A binder for the bacterial YbaK/aminoacyl-tRNA synthetase-associated domain-containing protein faces a chemically mixed surface. Hydrophobic side chains lie among charged residues and exposed backbone groups, so the binder must cover the oily parts while compensating the polar ones for the water it displaces. The structures and binding effects described here all come from computation, and none has been measured.

The target sequence is MIEKSITEFLELYKINHEMMECDPDLADTELFCNHYNIPKSNSGNAIIVASKKEPFIYSACLVTAEYKLDVNKTVRKLMGVKRLSFASAEKTKELTNMMIGGVTIVGLPKDLKIYVDNNIQELEYIIIGGGTRSQKIKLPTSELTKIPNVEFIEGLGLPIVS

The starting design, a 78-residue minibinder, is QNYNGEEFEVTEEMMDEMVDSVPEDKQEKIKKFLEKMIKDGTVITYKEFVKMFVDAVGTGKGLARQIAYYVVDDYLEN

Co-folded model of the target and the binder:
């Protein structure tokens, strides 16, 4: 099961963390943050992006809930392609073996590139998905460097303007 | 770039991209939602659309918000 694979990943790479059980009905970031008194700035969204044409290439991107992923400029340049989209729900599950709404950057295939918004390193901790809607992972941001294939990108997220 | 007050109409291309990215069990509902907007010629602001789309998806709202942002941003910029 994906939850076991994530636990094994965290243990293999010696990633300090707190596993947080989550009511699946409260897994959406805003509901989760309100119920558990977590700032949205400490909650991360992991998104799989895909090139639109062959050769198909993919990456995982992490931004906080207060930012939108800059797919059409920053990620496009990083991946060296003309057009990107979010990976389909089907492809995301195929690549990650994770449930939509629980996609995370721990336990991903070793050949999947991971881009993390650099401003996340300024936080003490980040809460990310746990592979399913039943758990979240809280980890010190210093632990992110232990994840293979992580690259920190300045300006990966754009601020959401009210 | 602040697009919050920018008005637009949903296109079939935007609909196709948004539907593919939402959870499989939500795809039919979201397709019908967006088809109605297209049929009615609904003109809507960026900010209002993002809120309505996220509410229509219902679960996975963080991902839904991100989907709406990138698809509409791409449309407005091209």
């Amino acid at each position: 099961m994906i939850e076991k694979s994530i636990t094994e990943f965290l243990e293999l790479y010696k990633i300090n963390h707190e596993m947080m059980e989550c009511d699946p009905d409260l897994a959406d970031t805003e509901l989760f943050c309100n119920h558990y008194n977590i700032p949205k700035s400490n909650s991360g969204n992991a998104i799989i992006v895909a090139s639109k044409k062959e050769p198909f290439i993919y990456s995982a991107c992490l931004v906080t809930a207060e930012y939108k992923l800059d797919v059409n400029k920053t990620v496009r340049k990083l991946m060296g392609v003309k057009r990107l989209s979010f990976a389909s729900a089907e492809k995301t599950k195929e690549l990650t073996n994770m449930m939509i709404g629980g996609v995370t950057i721990v336990g991903l295939p070793k050949d999947l590139k991971i881009y993390v918004d650099n401003n996340i390193q300024e936080l003490e901790y980040i809460i990310i998905g746990g592979g399913t809607r039943s758990q979240k992972i809280k980890l010190p941001t210093s632990e992110l460097t232990k994840i293979p294939n992580v690259e920190f990108i300045e300006g990966l997220g754009l601020p959401i303007v009210s | 770039q602040n697009y919050n007050g920018e008005e637009f109409e949903v296109t079939e291309e935007m609909m196709d991209e948004m539907v593919d990215s939402v959870p499989e069990d939500k795809q039919e509902k979201i397709k019908k939602f967006l088809e109605k907007m297209i049929k009615d010629g609904t003109v809507i602001t960026y900010k209002e659309f993002v809120k309505m789309f996220v509410d229509a998806v219902g679960t996975g709202k963080g991902l839904a918000r991100q989907i709406a942002y990138y698809v509409v941003d791409d449309y407005l910029e091209n």

The binder's fourth helix runs across target Ile47, Lys68 and Phe86. Its first helix reaches target Lys52 and Ala89, and its N-terminal loop meets target Val161. Each mutant is made from, and compared with, the best design so far, called the incumbent.

The first mutant combines N2I and Q66M. Binder Asn2 rests on target Val161, while Gln66, in helix 4, contacts target Ile47, Lys68 and Phe86 and hydrogen-bonds to the target backbone at Tyr67 and Leu69. With both changes in place, the binder is predicted to bind far worse. No reliable pose emerges. Methionine cannot reproduce the amide's hydrogen bonds, a plausible cause, although N2I may contribute.

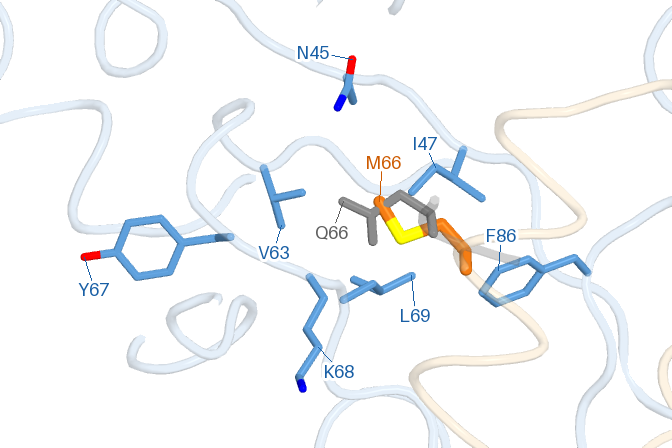
Q66M near target Tyr67, Lys68 and Leu69, with the old side chain gray, the new one orange and target residues blue. Throughout, dashed lines are the polar contacts of just the one model drawn; some don't hold up in repeat predictions, and the text doesn't count them.

Next come E13Q, Y46H and D73Y. Binder Glu13 grazes target Arg83, while Tyr46 (helix 3) and Asp73 (helix 4) hold target Lys68 by a hydrogen bond and a salt bridge. Per the model, these changes probably impair recognition severely. Gln13 and His46 find no steady partner, and Tyr73 merely leans on the lysine, which suggests a cost for leaving its charge unpaired.

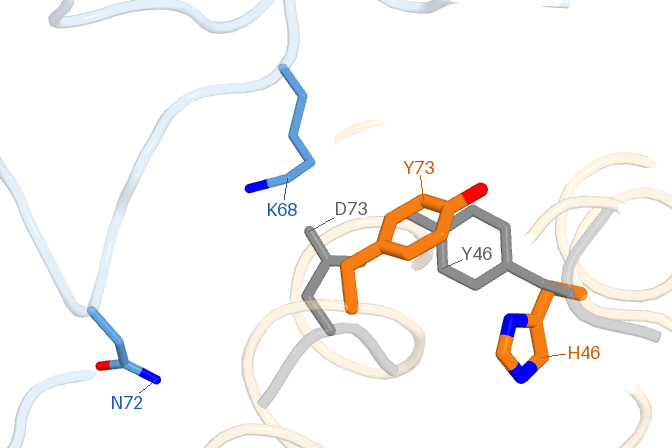
D73Y and Y46H with target Lys68 and Asn72.

G62E and Y70G both alter helix 4. Gly62 skims target Asn45, whereas Tyr70 covers target Val71, Ser85 and Phe86. Adding the pair should make predicted binding tighter, and this mutant becomes the incumbent. Glu62 lies against target Thr29 and Asn45, and Gly70 retains a backbone hydrogen bond to target Asn72. The new packing may outweigh the lost ring, or the helix may sit better without it.

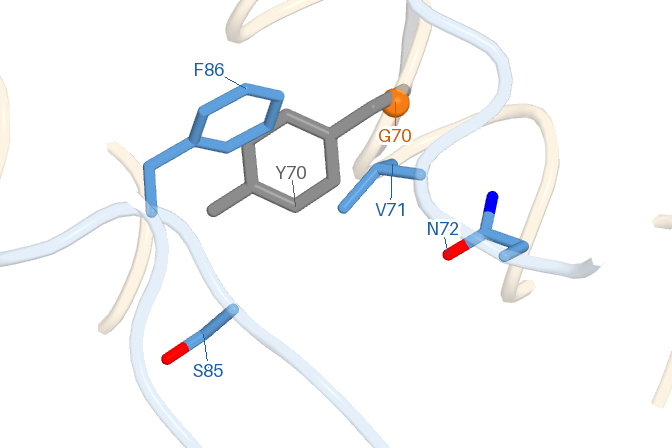
Y70G beside target Val71, Asn72, Ser85 and Phe86.

In the mutant carrying G60N and L63W, the residues replaced are a loop glycine whose backbone bonds to target Asp28 and a helix 4 leucine just brushing target Ile47 and Ile100. Binding after these changes is computed to be weaker. Asn60 keeps the bond and adds one to target Arg133, and Trp63 meets target Ile100. The contacts do not explain the decline; perhaps the loop needs glycine's flexibility.

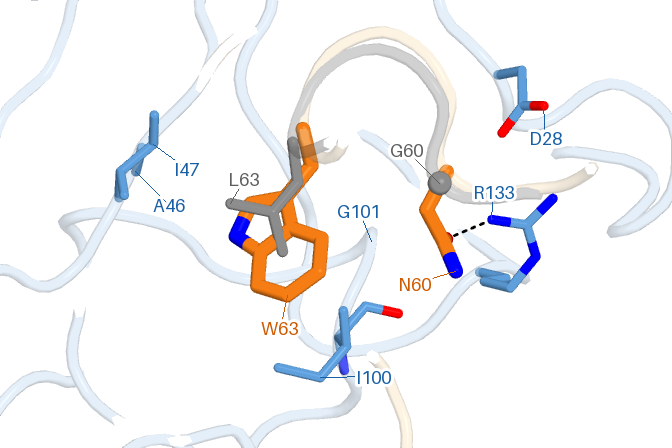
G60N and L63W among target Asp28, Ile47, Ile100 and Arg133.

G60N now joins S21I and E77D. Ser21, in helix 1, lightly touches the target from Phe86 to Ala89, and Glu77 skirts target Asn72 and Lys73. With these changes, the modelled binder plausibly binds worse. Ile21 gains packing on target Phe86 as binder Ile67 loses it, and Asn60 again bonds to target Arg133. Suspicion falls on the recurring glycine replacement, though it is not isolated.

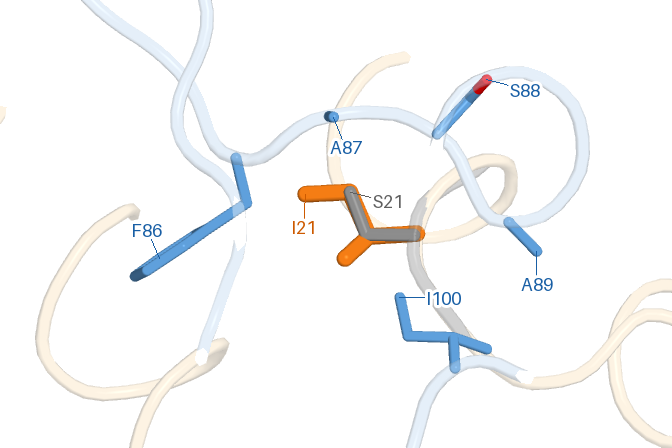
S21I alongside target Phe86, Ala87, Ser88 and Ala89.

E17D, D74K and E77N alter three acidic residues. Glu17 pairs with target Lys52, Asp74 pairs with target Lys52 and Arg83, and Glu77 is peripheral. The model indicates greatly impaired recognition. Those salt bridges vanish and the pose shifts, bringing binder Asp20 to both basic residues. Lys74 probably suits this positive patch poorly, and Asp17 may be too short to reach it.

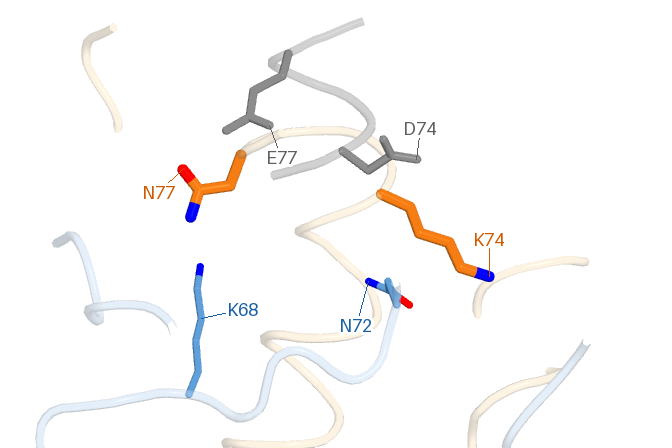
D74K and E77N near target Lys68 and Asn72, with the old binder laid onto the new pose.

Another mutant brings together K61D, L63W and N78S. The original residues make only glancing contacts, Lys61 with target Asp28, Leu63 with target Ile47 and Ile100, and Asn78 with target Arg83. Adding these changes is expected to make binding much weaker. Trp63 settles on target Ile47, Ala89 and Ile100, and Asp61 gains hydrogen bonds. However, its carboxylate lies close to that of target Asp28, and repulsion may outweigh the gains.

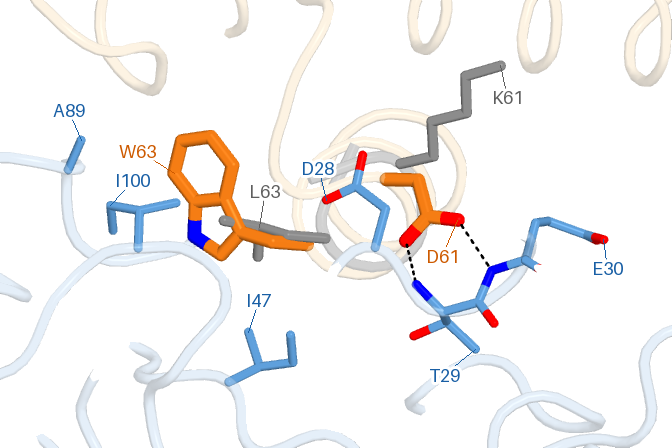
K61D and L63W with target Asp28, Thr29, Ile47 and Ile100.

L63W is next combined with T59Y and D73E. Loop residue Thr59 sits at the fringe of target Asp28 and Arg133, and Asp73 pairs with target Lys68. Predicted binding afterward is about the same, so the incumbent stays. Tyr59 lies against target Arg133, Trp63 packs broadly around target Ile47 and Ile100, and Glu73 preserves the salt bridge. Either acid apparently serves at position 73.

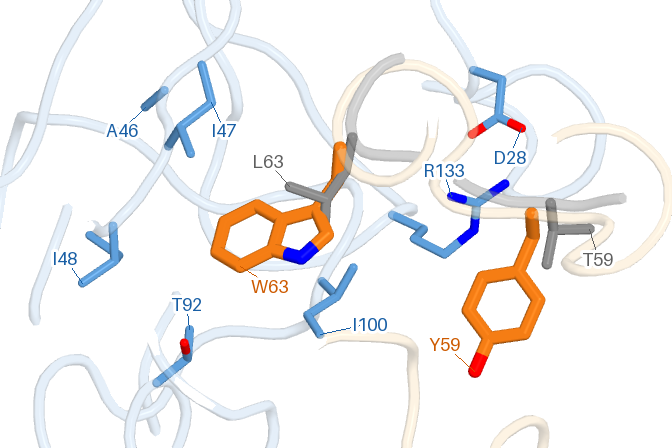
L63W and T59Y near target Ile47, Thr92, Ile100 and Arg133.

Q1D and T59H replace the unengaged first residue and the same loop threonine. With this pair, the binder is predicted to bind worse. His59 hydrogen-bonds to target Arg133, but Asp1 scarcely reaches target Val161, and binder Asn2 and Asn4 let go of it. The contacts leave the cause unclear.

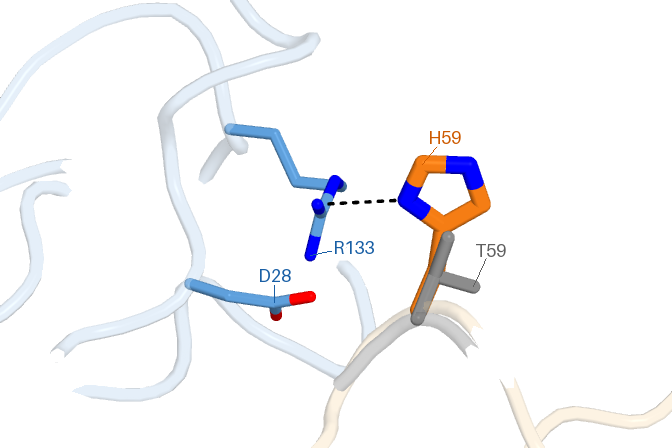
T59H beside target Asp28 and Arg133.

Q1D returns with V22L and L63I. Loop residue Val22 is marginally in contact with target Ala89, as Leu63 is with target Ile47 and Ile100. Per the model, recognition probably suffers greatly. Ile63 packs against both isoleucines, Leu22 remains marginal, and the N-terminal loop again releases target Val161. Isoleucine's branching may disfavor the helix, but the contacts hardly explain so large a decline.

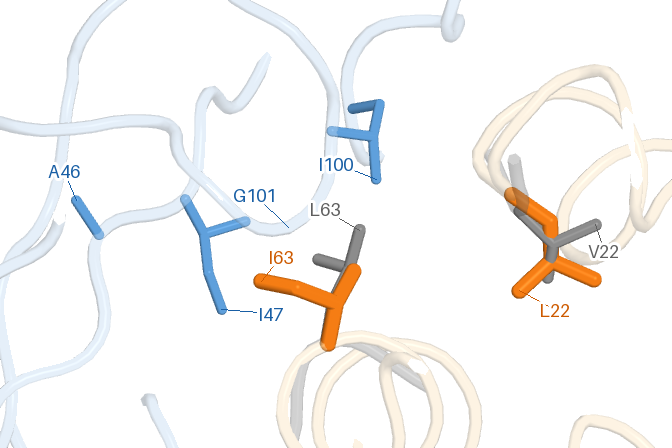
L63I and V22L with target Ile47, Ile100 and Gly101.

S21I, L63W and I67V come next. Ser21 and Leu63 touch the target only lightly, while Ile67, in helix 4, rests on target Phe86. Adding all three should tighten modelled binding, and this mutant becomes the incumbent. Ile21 and Val67 share target Phe86, and Trp63 covers target Ile47, Ala89 and Ile100. The backbone bond to that alanine passes from binder Asp20 to Ile21. Since S21I and L63W bring no improvement in earlier combinations, the smaller valine may let them fit together.

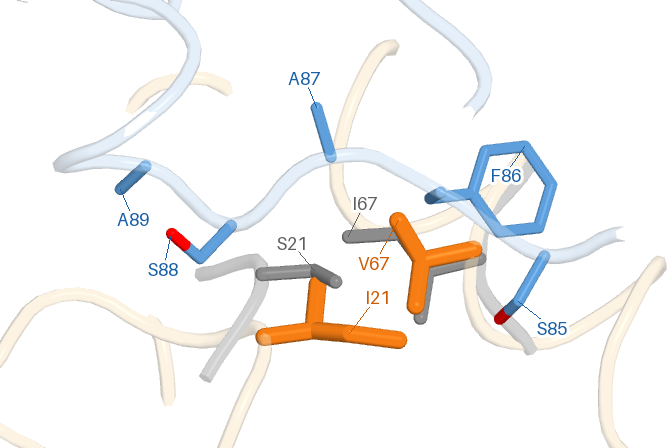
S21I and I67V around target Phe86, Ser88 and Ala89.

Q66N and V67A each shorten a helix 4 side chain. Gln66 bonds to the backbone of target Tyr67 and Leu69, and Val67 contacts target Phe86. Binding after these changes is predicted to be much weaker. Ala67 still meets the phenylalanine, but Asn66 keeps only the bond to target Leu69. Together with the methionine mutant, this suggests that both glutamine's amide and its length matter.

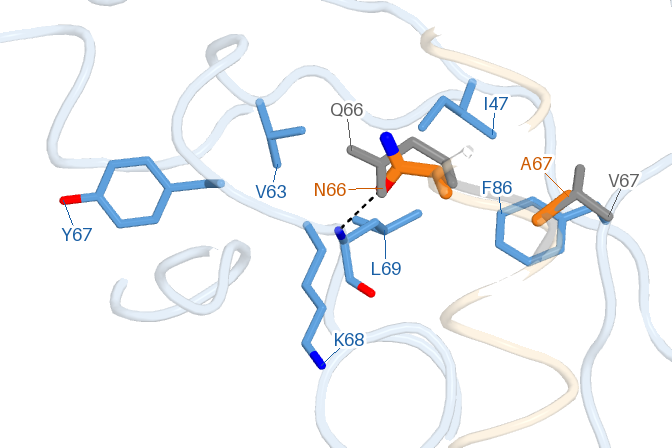
Q66N and V67A near target Tyr67, Leu69 and Phe86.

G60V, W63F and G70M replace the tryptophan on the hydrophobic patch and the glycines whose backbones bond to target Asp28 and Asn72. So altered, the binder is expected to bind far worse. The pose shifts and both bonds disappear, with Val60 against target Ile100, Phe63 against target Phe86 and Met70 hardly engaged. Added bulk at the glycines may prevent close backbone approach.

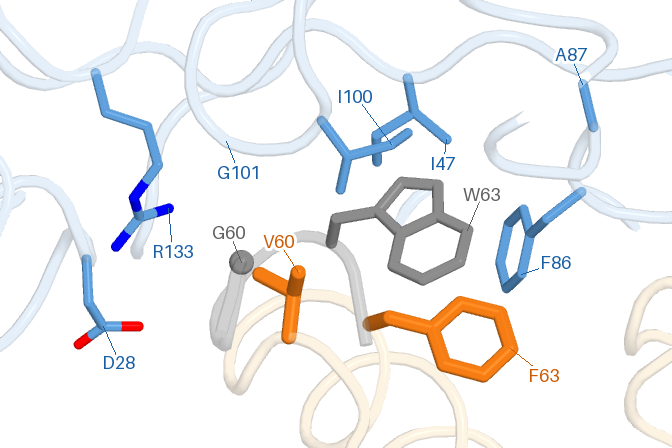
W63F and G60V among target Asp28, Ile47, Phe86 and Ile100.

The next changes are N4D and E24R. Asn4 bonds to the backbone of target Val161, and Glu24, in helix 2, bonds through its own backbone to target Glu90 despite their like charges. Per the model, recognition probably stays about the same, and the incumbent is retained. Arg24 keeps the backbone bond, while the contacts with target Val161 lapse. Either these features matter little, or relief of repulsion offsets the loss.

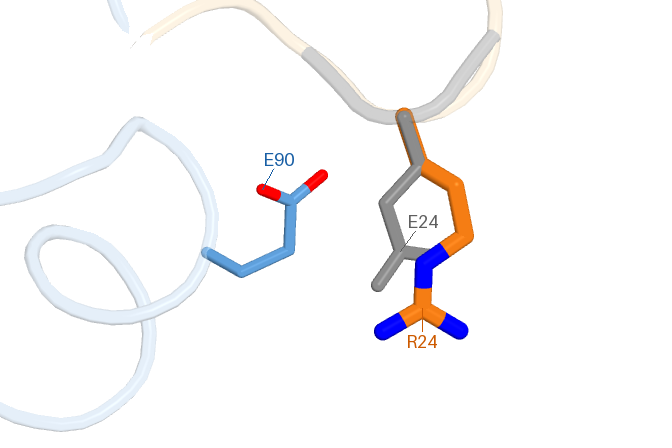
E24R beside target Glu90.

E24Q accompanies Y46P and T59L. In the incumbent, Glu24, Tyr46 and Thr59 hydrogen-bond to target Glu90, Lys68 and Arg133, respectively. Adding these changes should weaken computed binding. Gln24 keeps its bond, but Pro46 disengages and Leu59 offers the arginine only packing. The lost bonds may be responsible, or proline may distort helix 3.

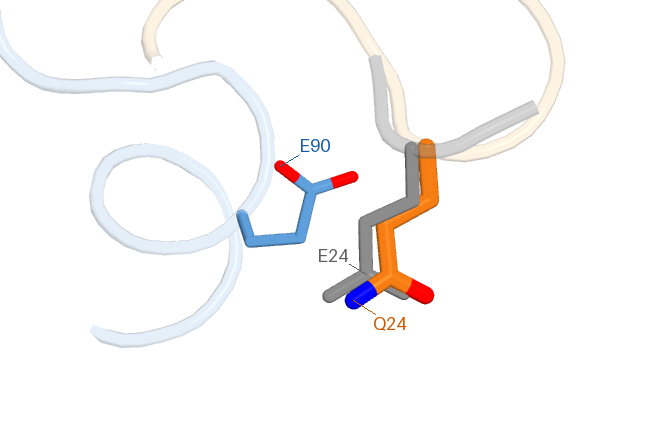
E24Q next to target Glu90.

E24N and D73L neutralize the acids facing target Glu90 and Lys68, respectively. Binding afterward is predicted to be weaker. Asn24 retains packing without the backbone bond, Leu73 cannot form a salt bridge, and binder Tyr46 also releases the lysine. An unpaired target Lys68 is again a likely cost.

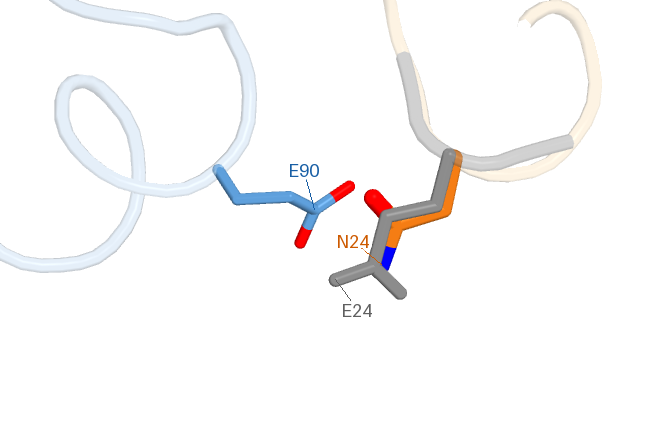
E24N with target Glu90.

P23A, K61R and D73N replace a loop proline resting on target Ala89, a lysine against target Asp28, and the acid paired with target Lys68. With these in place, the modelled binder plausibly binds far worse. Arg61 preserves its predecessor's contacts, Ala23 meets target Ile100, and backbone bonds to target Ala89 and Glu90 are rearranged or lost. Asn73 barely reaches target Lys68, suggesting that aspartate's shape cannot substitute for its charge, though a looser loop may contribute.

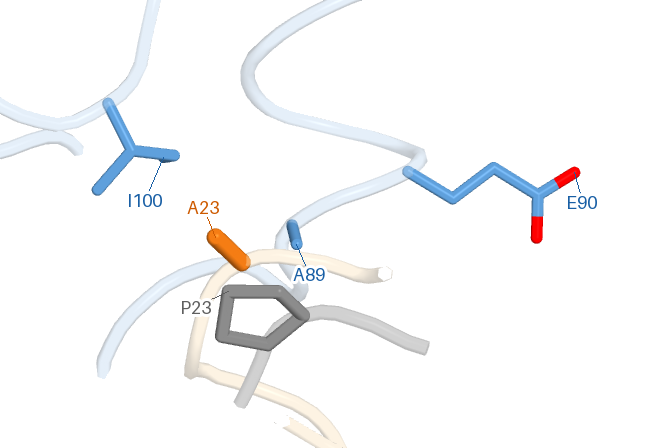
P23A near target Ala89, Glu90 and Ile100.

The best design overall carries G62E and Y70G together with S21I, L63W and I67V. Its interface is modelled with confidence, and it is predicted to bind far better than the starting design.

Its sequence is QNYNGEEFEVTEEMMDEMVDIVPEDKQEKIKKFLEKMIKDGTVITYKEFVKMFVDAVGTGKEWARQVAYGVVDDYLEN

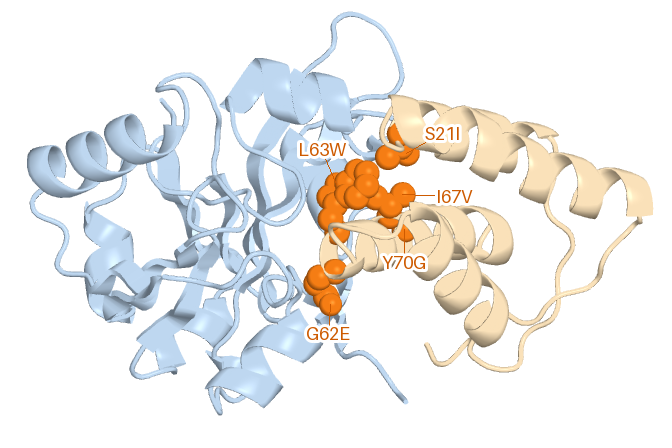
The final complex, with the target pale blue, the binder pale orange and side chains that differ from the start as orange spheres.

The predictions favor a hydrophobic center fitted as a group, with binder Trp63 over target Ile47, Ala89 and Ile100, and the aliphatic Ile21 and Val67 against target Phe86. Around it, they favor glutamine at binder position 66 to reach the target backbone, an acid at 73 for target Lys68, and Glu17 and Asp74 opposite target Lys52 and Arg83. They also favor Glu62 against target Thr29 and Asn45, and glycines at 60 and 70, where the binder's backbone makes the bonds.

Because the changes come in groups, each preference remains an inference. The predictions argue against shortening or removing the amide at binder position 66, neutralizing 73, enlarging the two glycines, or placing an acid at 61 or a base at 74. They favor added hydrophobic packing when it leaves these backbone hydrogen bonds and charge pairs intact.